The target is the CS1 type fimbrial major subunit.

Target sequence: MFKKFAIAVPMTLLALSSSMAFAAEESRTSINITAEIPSRSFHALPVNPDFGKDERMHYDVSSRSLTDVRGTFDVKHTNGSVGAYVVGGPTPLFNGDPAAIIPLTYTFNGKVLTATSQEVVGDEESNYGMRADLVITAGKVFDNHVGLYTANPVVMFDAIPRI

Starting minibinder: SKEELKEEFARNFFQNVAYFASQREEGISEETEEDFRDAFRNMFRYYRKEGVTAEDIREVIESSLASLGFENEELREFLRKMFEEILEELDQ

Here is the predicted structure of the unmutated complex.
Amino acid sequence: MFKKFAIAVPMTLLALSSSMAFAAEESRTSINITAEIPSRSFHALPVNPDFGKDERMHYDVSSRSLTDVRGTFDVKHTNGSVGAYVVGGPTPLFNGDPAAIIPLTYTFNGKVLTATSQEVVGDEESNYGMRADLVITAGKVFDNHVGLYTANPVVMFDAIPRI
Amino acid sequence: SKEELKEEFARNFFQNVAYFASQREEGISEETEEDFRDAFRNMFRYYRKEGVTAEDIREVIESSLASLGFENEELREFLRKMFEEILEELDQ
Repeated sequence: MFKKFAIAVPMTLLALSSSMAFAAEESRTSINITAEIPSRSFHALPVNPDFGKDERMHYDVSSRSLTDVRGTFDVKHTNGSVGAYVVGGPTPLFNGDPAAIIPLTYTFNGKVLTATSQEVVGDEESNYGMRADLVITAGKVFDNHVGLYTANPVVMFDAIPRI
Repeated sequence: SKEELKEEFARNFFQNVAYFASQREEGISEETEEDFRDAFRNMFRYYRKEGVTAEDIREVIESSLASLGFENEELREFLRKMFEEILEELDQ
């Protein structure tokens, strides 16, 4: 369920790492998604325009795991295919303590994203447009993973020209 | 804005440096280390293209390395050298 909760908390890297308050704070996430308006030749836009503004992973006590973040995108490119990547690579969840990193996996249209653009939607499918999901999955949570975790990934979509 | 972009870079960089450092502590292959280097090249190229200056990047590198509290000064110096090399590559 998406929440439109606009808490603009500037992320100073260490000042916001509080290990004492599990339930008192909301995570602030800035997702810098590039979007094109309204080009008939190329776009990659979230179906829900609020996606990326305040995404939360819920901790499930019984499974000791974090729930996925999922956003659906409308993707089209009439002159080629569509690529995607995460700027700087798969940005992890972090609370200020390097010993307590929780890795994240970014999967778009079933393809695991890296720092390097790769084709995620083929020429034929992108030509008439399609919907595909971005799914962000957390790694295993251990006993040392305590407190408020944040991630600020930038996911990019590229128009890959037909050769 | 320019300040928002620098803050975004700072957060993104800090999280990824912490990740790289944690993975190096566990032991990684030369191939995996090169993958991390390529990811940082991608990050620096992206933000330079968006308008973050080389001076701003150096400032963020220094503050990030100081904030992570590495016990091993050798690791801090290694990272500083690596990031400066990447930054200099982009100026060519």

Every structure and binding outcome here is a computational prediction, not a measurement.

## Candidate 1

Problem: What is the predicted binding consequence of Ala39Asp, Asn42Asp and Tyr47Leu in the binder?

Solution: Greatly reduced binding, with no reliable pose. In the starting design, our first template, Ala39 rests against target Gly88, and Asn42 hydrogen-bonds to the backbones of target Gly88 and Ala115. Tyr47 only grazes the target. Aspartate's side chain cannot donate hydrogen bonds as asparagine's does, and burying charge is costly, so either aspartate could be responsible.

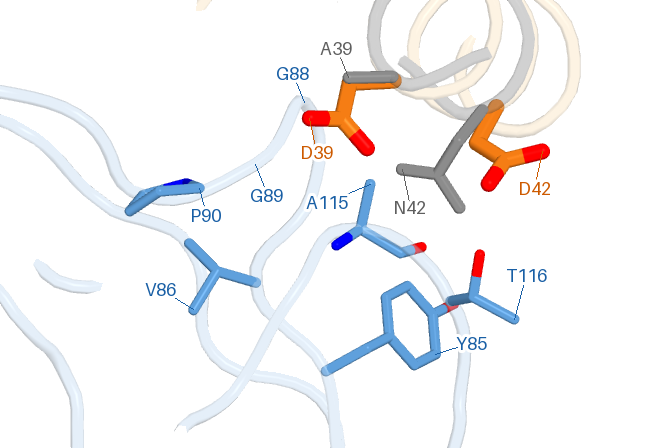
Asn42Asp and Ala39Asp overlaid on the template's pose near target Tyr85, Gly88 and Ala115, with old side chains gray, new ones orange and target residues blue. Only one of the repeated predictions is pictured each time, with dashes for its possible hydrogen bonds; the text goes by what most predictions agree on, which may be fewer bonds.

## Candidate 2

Problem: Consider Gln15Ser, Ala39Ser and Tyr46Asp. Do they raise, lower or preserve predicted binding?

Solution: They lower it sharply, leaving no convincing complex. The template's Gln15, on helix 1, hydrogen-bonds to target Thr150 and Asn152. Its Tyr46, on helix 2, covers target Val87, Val154 and Met156. Serine probably lacks glutamine's reach, and aspartate is a poor match for that greasy patch.

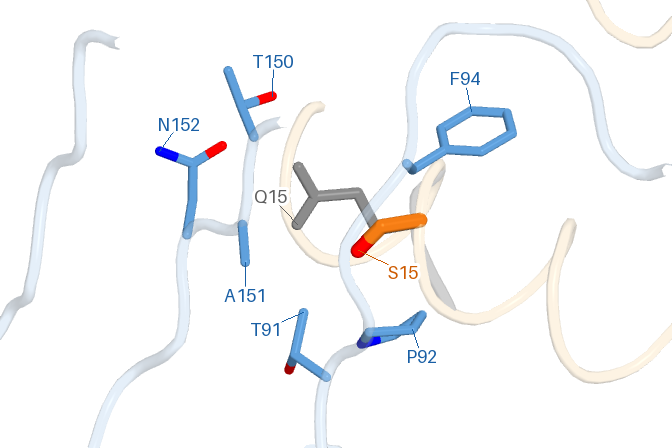
Gln15Ser overlaid on the template's pose near target Thr91, Phe94, Thr150 and Asn152.

## Candidate 3

Problem: Would Ala10Trp, Ser22Asp and Ser67Thr make a stronger or weaker binder?

Solution: Much weaker, the prediction suggests, and no dependable pose emerges. Binder positions 10 and 67 have no steady target contact, and Ser22 only brushes target Pro98 and Ile101. Charge beside those nonpolar residues may be unwelcome, but the contacts alone do not explain so large a drop.

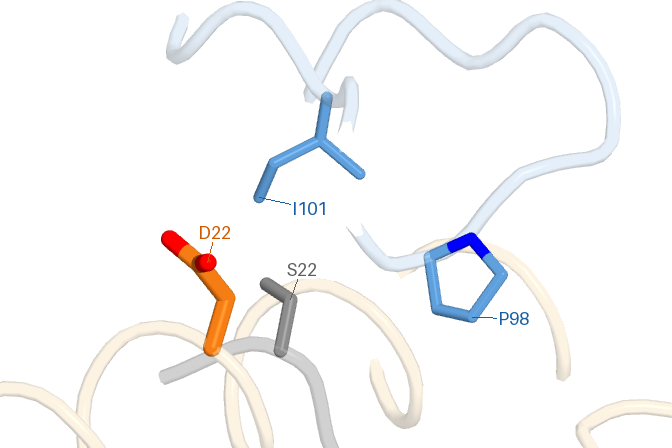
Ser22Asp beside target Pro98 and Ile101.

## Candidate 4

Problem: Would Phe14Met be expected to mature affinity?

Solution: Yes, predicted affinity rises greatly. Both the old and new side chains on helix 1 lean on target Phe94, and binder Phe70 now meets target Pro98. Replacing a rigid ring with a flexible chain may let the binder settle more snugly against this loop. This candidate becomes the template.

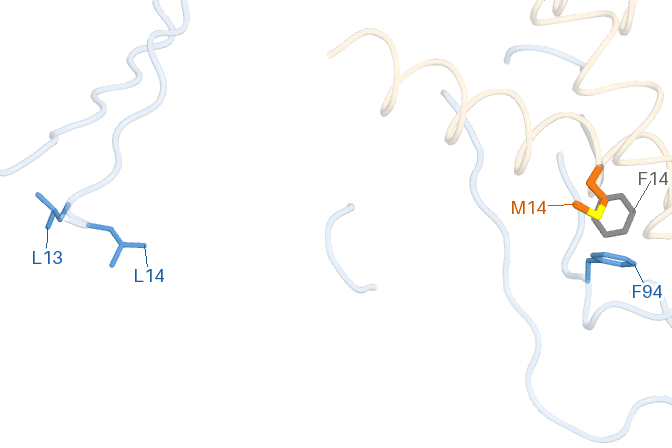
Phe14Met with target Phe94, Leu13 and Leu14.

## Candidate 5

Problem: How do Glu8Asp, Asn16Ser and Asn42Asp fare against the template?

Solution: They fare worse in the prediction. Asp8 loses glutamate's faint touch on target Val154, Ser16 gives up the hydrogen bond to target Thr91, and Asp42 loses those to the backbones of target Gly88 and Ala115. Binder Asn12 also lets go of target Asn152, and binder Tyr19 of target Pro103. Modest changes in length and charge seem to loosen both helices.

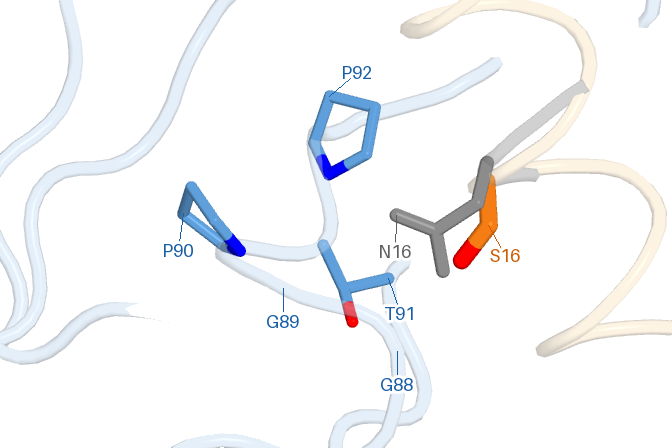
Asn16Ser beside the target loop from Gly88 to Pro92.

## Candidate 6

Problem: How would Ser22His change the binder's engagement with the target?

Solution: Predicted engagement stays about the same. In the current template Ser22 sits against target Ile101, and histidine does likewise. There appears to be room for the ring, but it finds no new partner, so the template keeps serine.

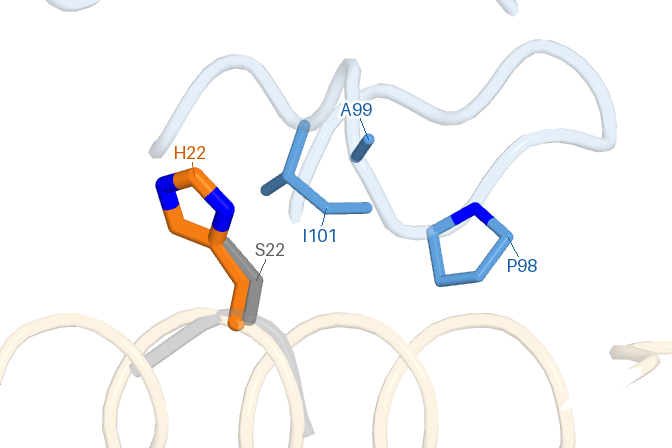
Ser22His near target Pro98, Ala99 and Ile101.

## Candidate 7

Problem: What do Arg11Tyr, Gln15Asn and Ala39Val mean for binding?

Solution: Reduced binding is predicted. Tyr11 only skims target Asn152, where arginine lay against it. The shorter Asn15 bonds to the backbones of target Pro92 and Thr150, but no longer to Asn152. Val39 still meets target Gly88, and binder Asn16 gains a bond there, yet binder Met43 loses Gly88 and binder Tyr46 loses target Val154. The weakened hold on Asn152 is a plausible cause.

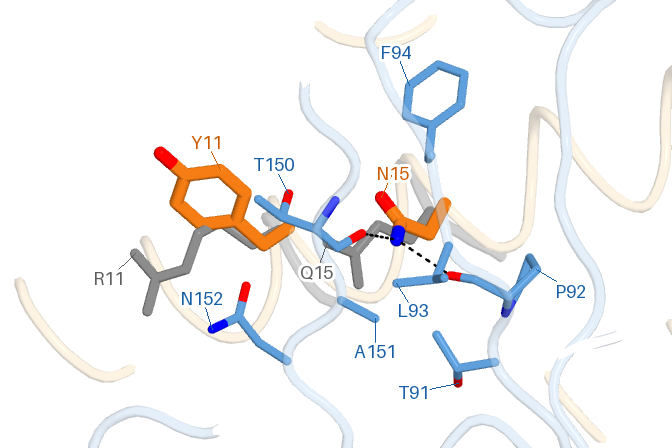
Gln15Asn and Arg11Tyr near target Pro92, Phe94, Thr150 and Asn152.

## Candidate 8

Problem: Consider Asn12Trp, Ser22Tyr and Leu68Phe. Does predicted binding rise, fall or hold?

Solution: It falls steeply, with no trustworthy pose. In the template, Asn12 hydrogen-bonds to the backbone of target Asn152, Ser22 touches target Ile101, and Leu68 on helix 3 touches target Phe94. Each becomes a larger aromatic residue, so crowding is plausible, though its location is unclear.

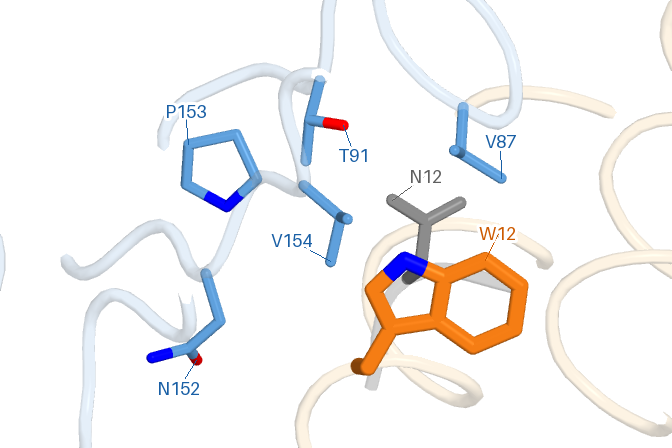
Asn12Trp near target Val87, Thr91, Asn152 and Val154.

## Candidate 9

Problem: Would Arg11Lys, Asn12Ser and Tyr46Phe give a stronger or weaker binder?

Solution: Stronger, according to the prediction. Lys11 still lies against target Asn152, and the smaller Ser12 keeps the bond to its backbone. Phe46 retains target Val87 and Met156 but leaves Val154, which binder Glu8 now contacts. Binder Asn42 loses its bond to target Ala115. Shedding tyrosine's hydroxyl may suit the nonpolar patch, but no single substitution can take the credit. All three enter the template.

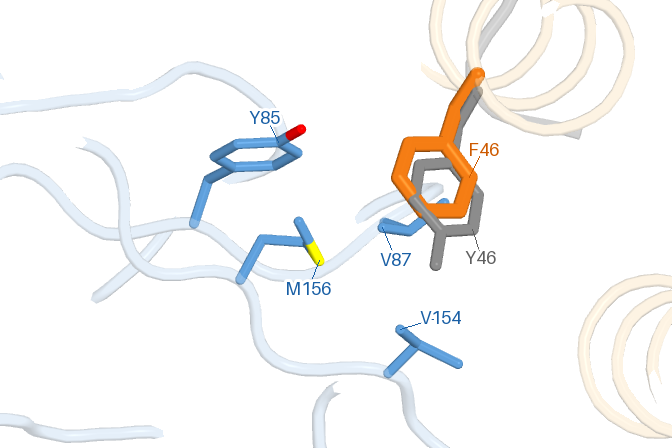
Tyr46Phe near target Tyr85, Val87, Val154 and Met156.

## Candidate 10

Problem: Are Leu5Phe, Ala18Leu and Tyr47Phe affinity-maturing changes?

Solution: No, they severely erode predicted affinity, and no credible complex forms. Binder Leu5 has no steady target contact and Tyr47 only a glancing one, whereas Ala18 nestles against target Phe94 and Pro98. Leucine may be too large for that space.

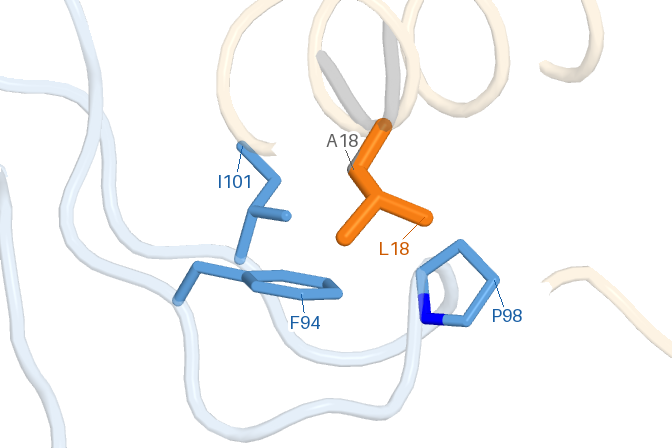
Ala18Leu overlaid on the template's pose near target Phe94, Pro98 and Ile101.

## Candidate 11

Problem: How does a variant with Met14Leu, Ser22His and Asn42Leu compare with the template?

Solution: It is predicted to fare better. Leu14 keeps methionine's contact with target Phe94. Where Ser22 made only slight contact, His22 hydrogen-bonds to the backbone of target Pro98 and rests on Ala99 and Ile101. Asn42 had become marginal, and nonpolar Leu42 now sits against target Ala115. Histidine alone made little difference earlier, so any benefit from it probably depends on the other substitutions accumulated since. All three are carried forward.

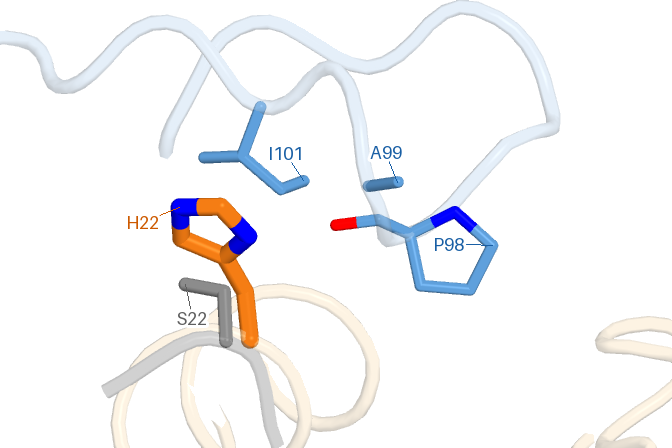
Ser22His alongside target Pro98, Ala99 and Ile101.

## Candidate 12

Problem: How would Ser12His, Gln15Tyr and Asn16Leu affect engagement?

Solution: They greatly weaken predicted engagement, leaving the pose unresolved. The template's Ser12, Gln15 and Asn16 form a hydrogen-bond network with target Asn152, Thr150 and Thr91. Leucine's side chain cannot join it, and the two rings probably cannot reproduce its geometry.

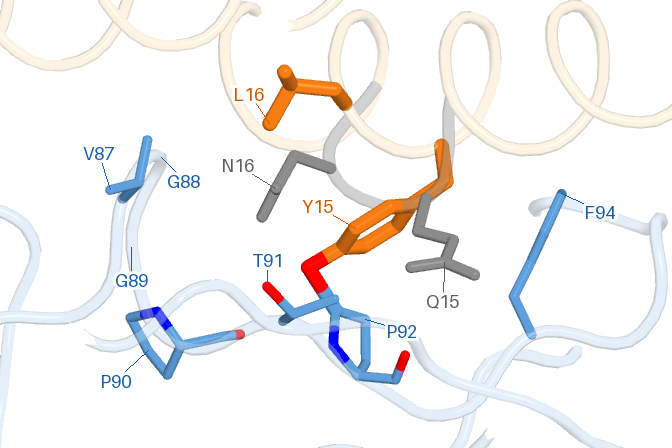
Gln15Tyr and Asn16Leu near target Gly88, Thr91, Pro92 and Phe94.

## Candidate 13

Problem: What follows for binding from Tyr19Ala, Ala39Leu and Leu42Tyr?

Solution: Predicted binding drops heavily, and no firm pose is found. The template's Tyr19 spans target Pro92, Ile101 and Pro103, a surface alanine is too small to cover. The other substitutions add bulk where helix 2 meets target Gly88 and Ala115. Lost packing, crowding or both could be at work.

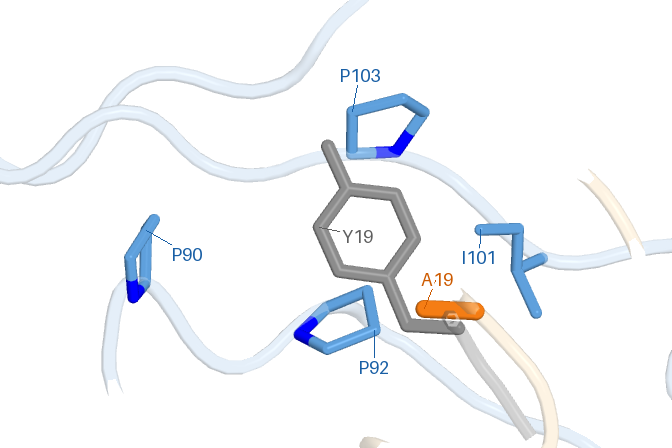
Tyr19Ala near target Pro90, Pro92, Ile101 and Pro103.

## Candidate 14

Problem: Consider Ala54Val. Does it raise, lower or preserve predicted binding?

Solution: It roughly preserves it. Neither residue at this helix 3 position steadily contacts the target, which probably explains the indifference. The template keeps alanine.

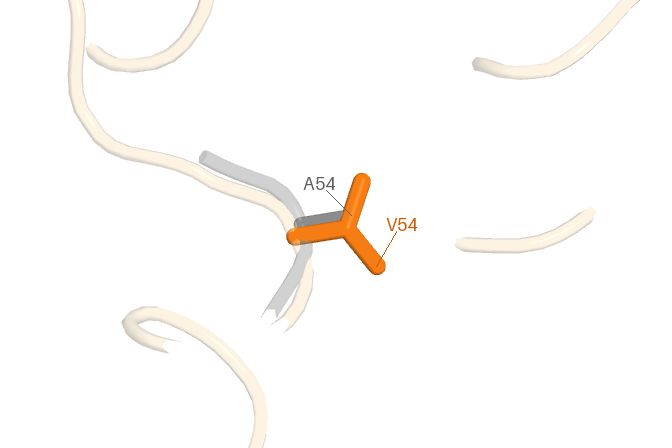
Ala54Val, with no target residue close enough to be drawn.

## Candidate 15

Problem: Would Lys11Val, Gln15Phe and Ala18Asp yield a stronger or weaker binder?

Solution: Far weaker, the prediction indicates, with no reliable pose. Valine is much shorter than the Lys11 that reaches target Asn152, and phenylalanine cannot make Gln15's side-chain hydrogen bonds. Asp18 would put charge where alanine meets target Phe94 and Pro98. Any of these could contribute.

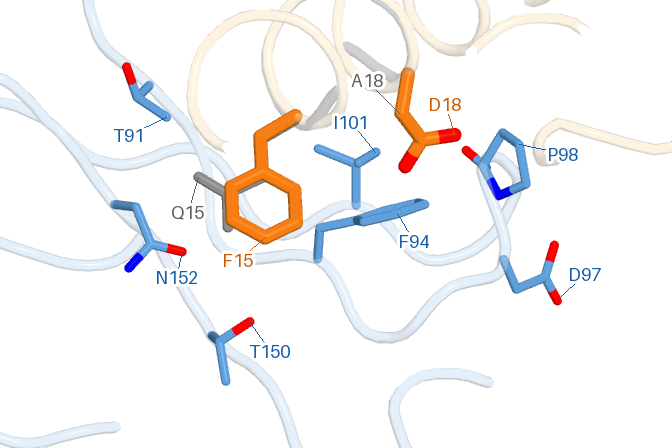
Gln15Phe and Ala18Asp overlaid on the template's pose near target Phe94, Pro98, Thr150 and Asn152.

## What this target wants

The best design is candidate 11, with a confidently modelled interface and far better predicted binding than the start. It carries Arg11Lys, Asn12Ser, Phe14Leu, Ser22His, Asn42Leu and Tyr46Phe.

Final sequence: SKEELKEEFAKSFLQNVAYFAHQREEGISEETEEDFRDAFRLMFRFYRKEGVTAEDIREVIESSLASLGFENEELREFLRKMFEEILEELDQ

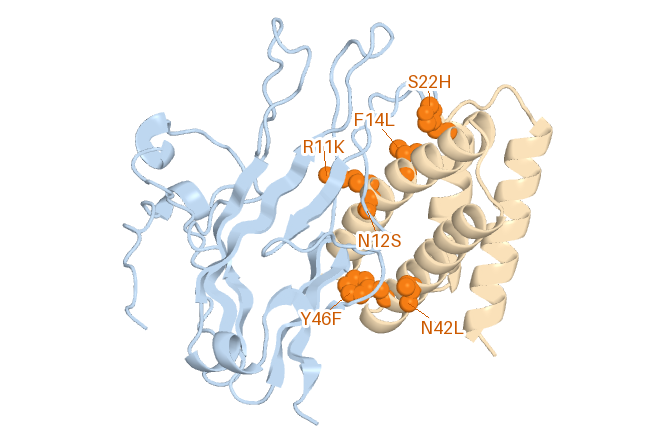
The final complex, with the target pale blue, the binder pale orange and side chains that differ from the start as orange spheres.

On binder helix 1, the predictions favor a polar core facing target Thr91, Thr150 and Asn152: Gln15, Asn16 and a small hydrogen-bonding residue at 12, with Lys11 alongside. Against target Phe94 they favor methionine or leucine at 14, and the gain from methionine is the only one traced to a single substitution. Small Ala18, broad Tyr19 and His22 cover the target's proline-rich loop, supported by Leu68 from helix 3.

On helix 2, they favor small Ala39 against target Gly88, and nonpolar Leu42, Met43 and Phe46 over target Ala115, Val87 and Met156.

They disfavor replacing Gln15, shrinking Tyr19, enlarging Ala18 or Ala39, placing rings at 12, and putting aspartate in the interface. These substitutions were all tested in groups, so each warning remains an inference.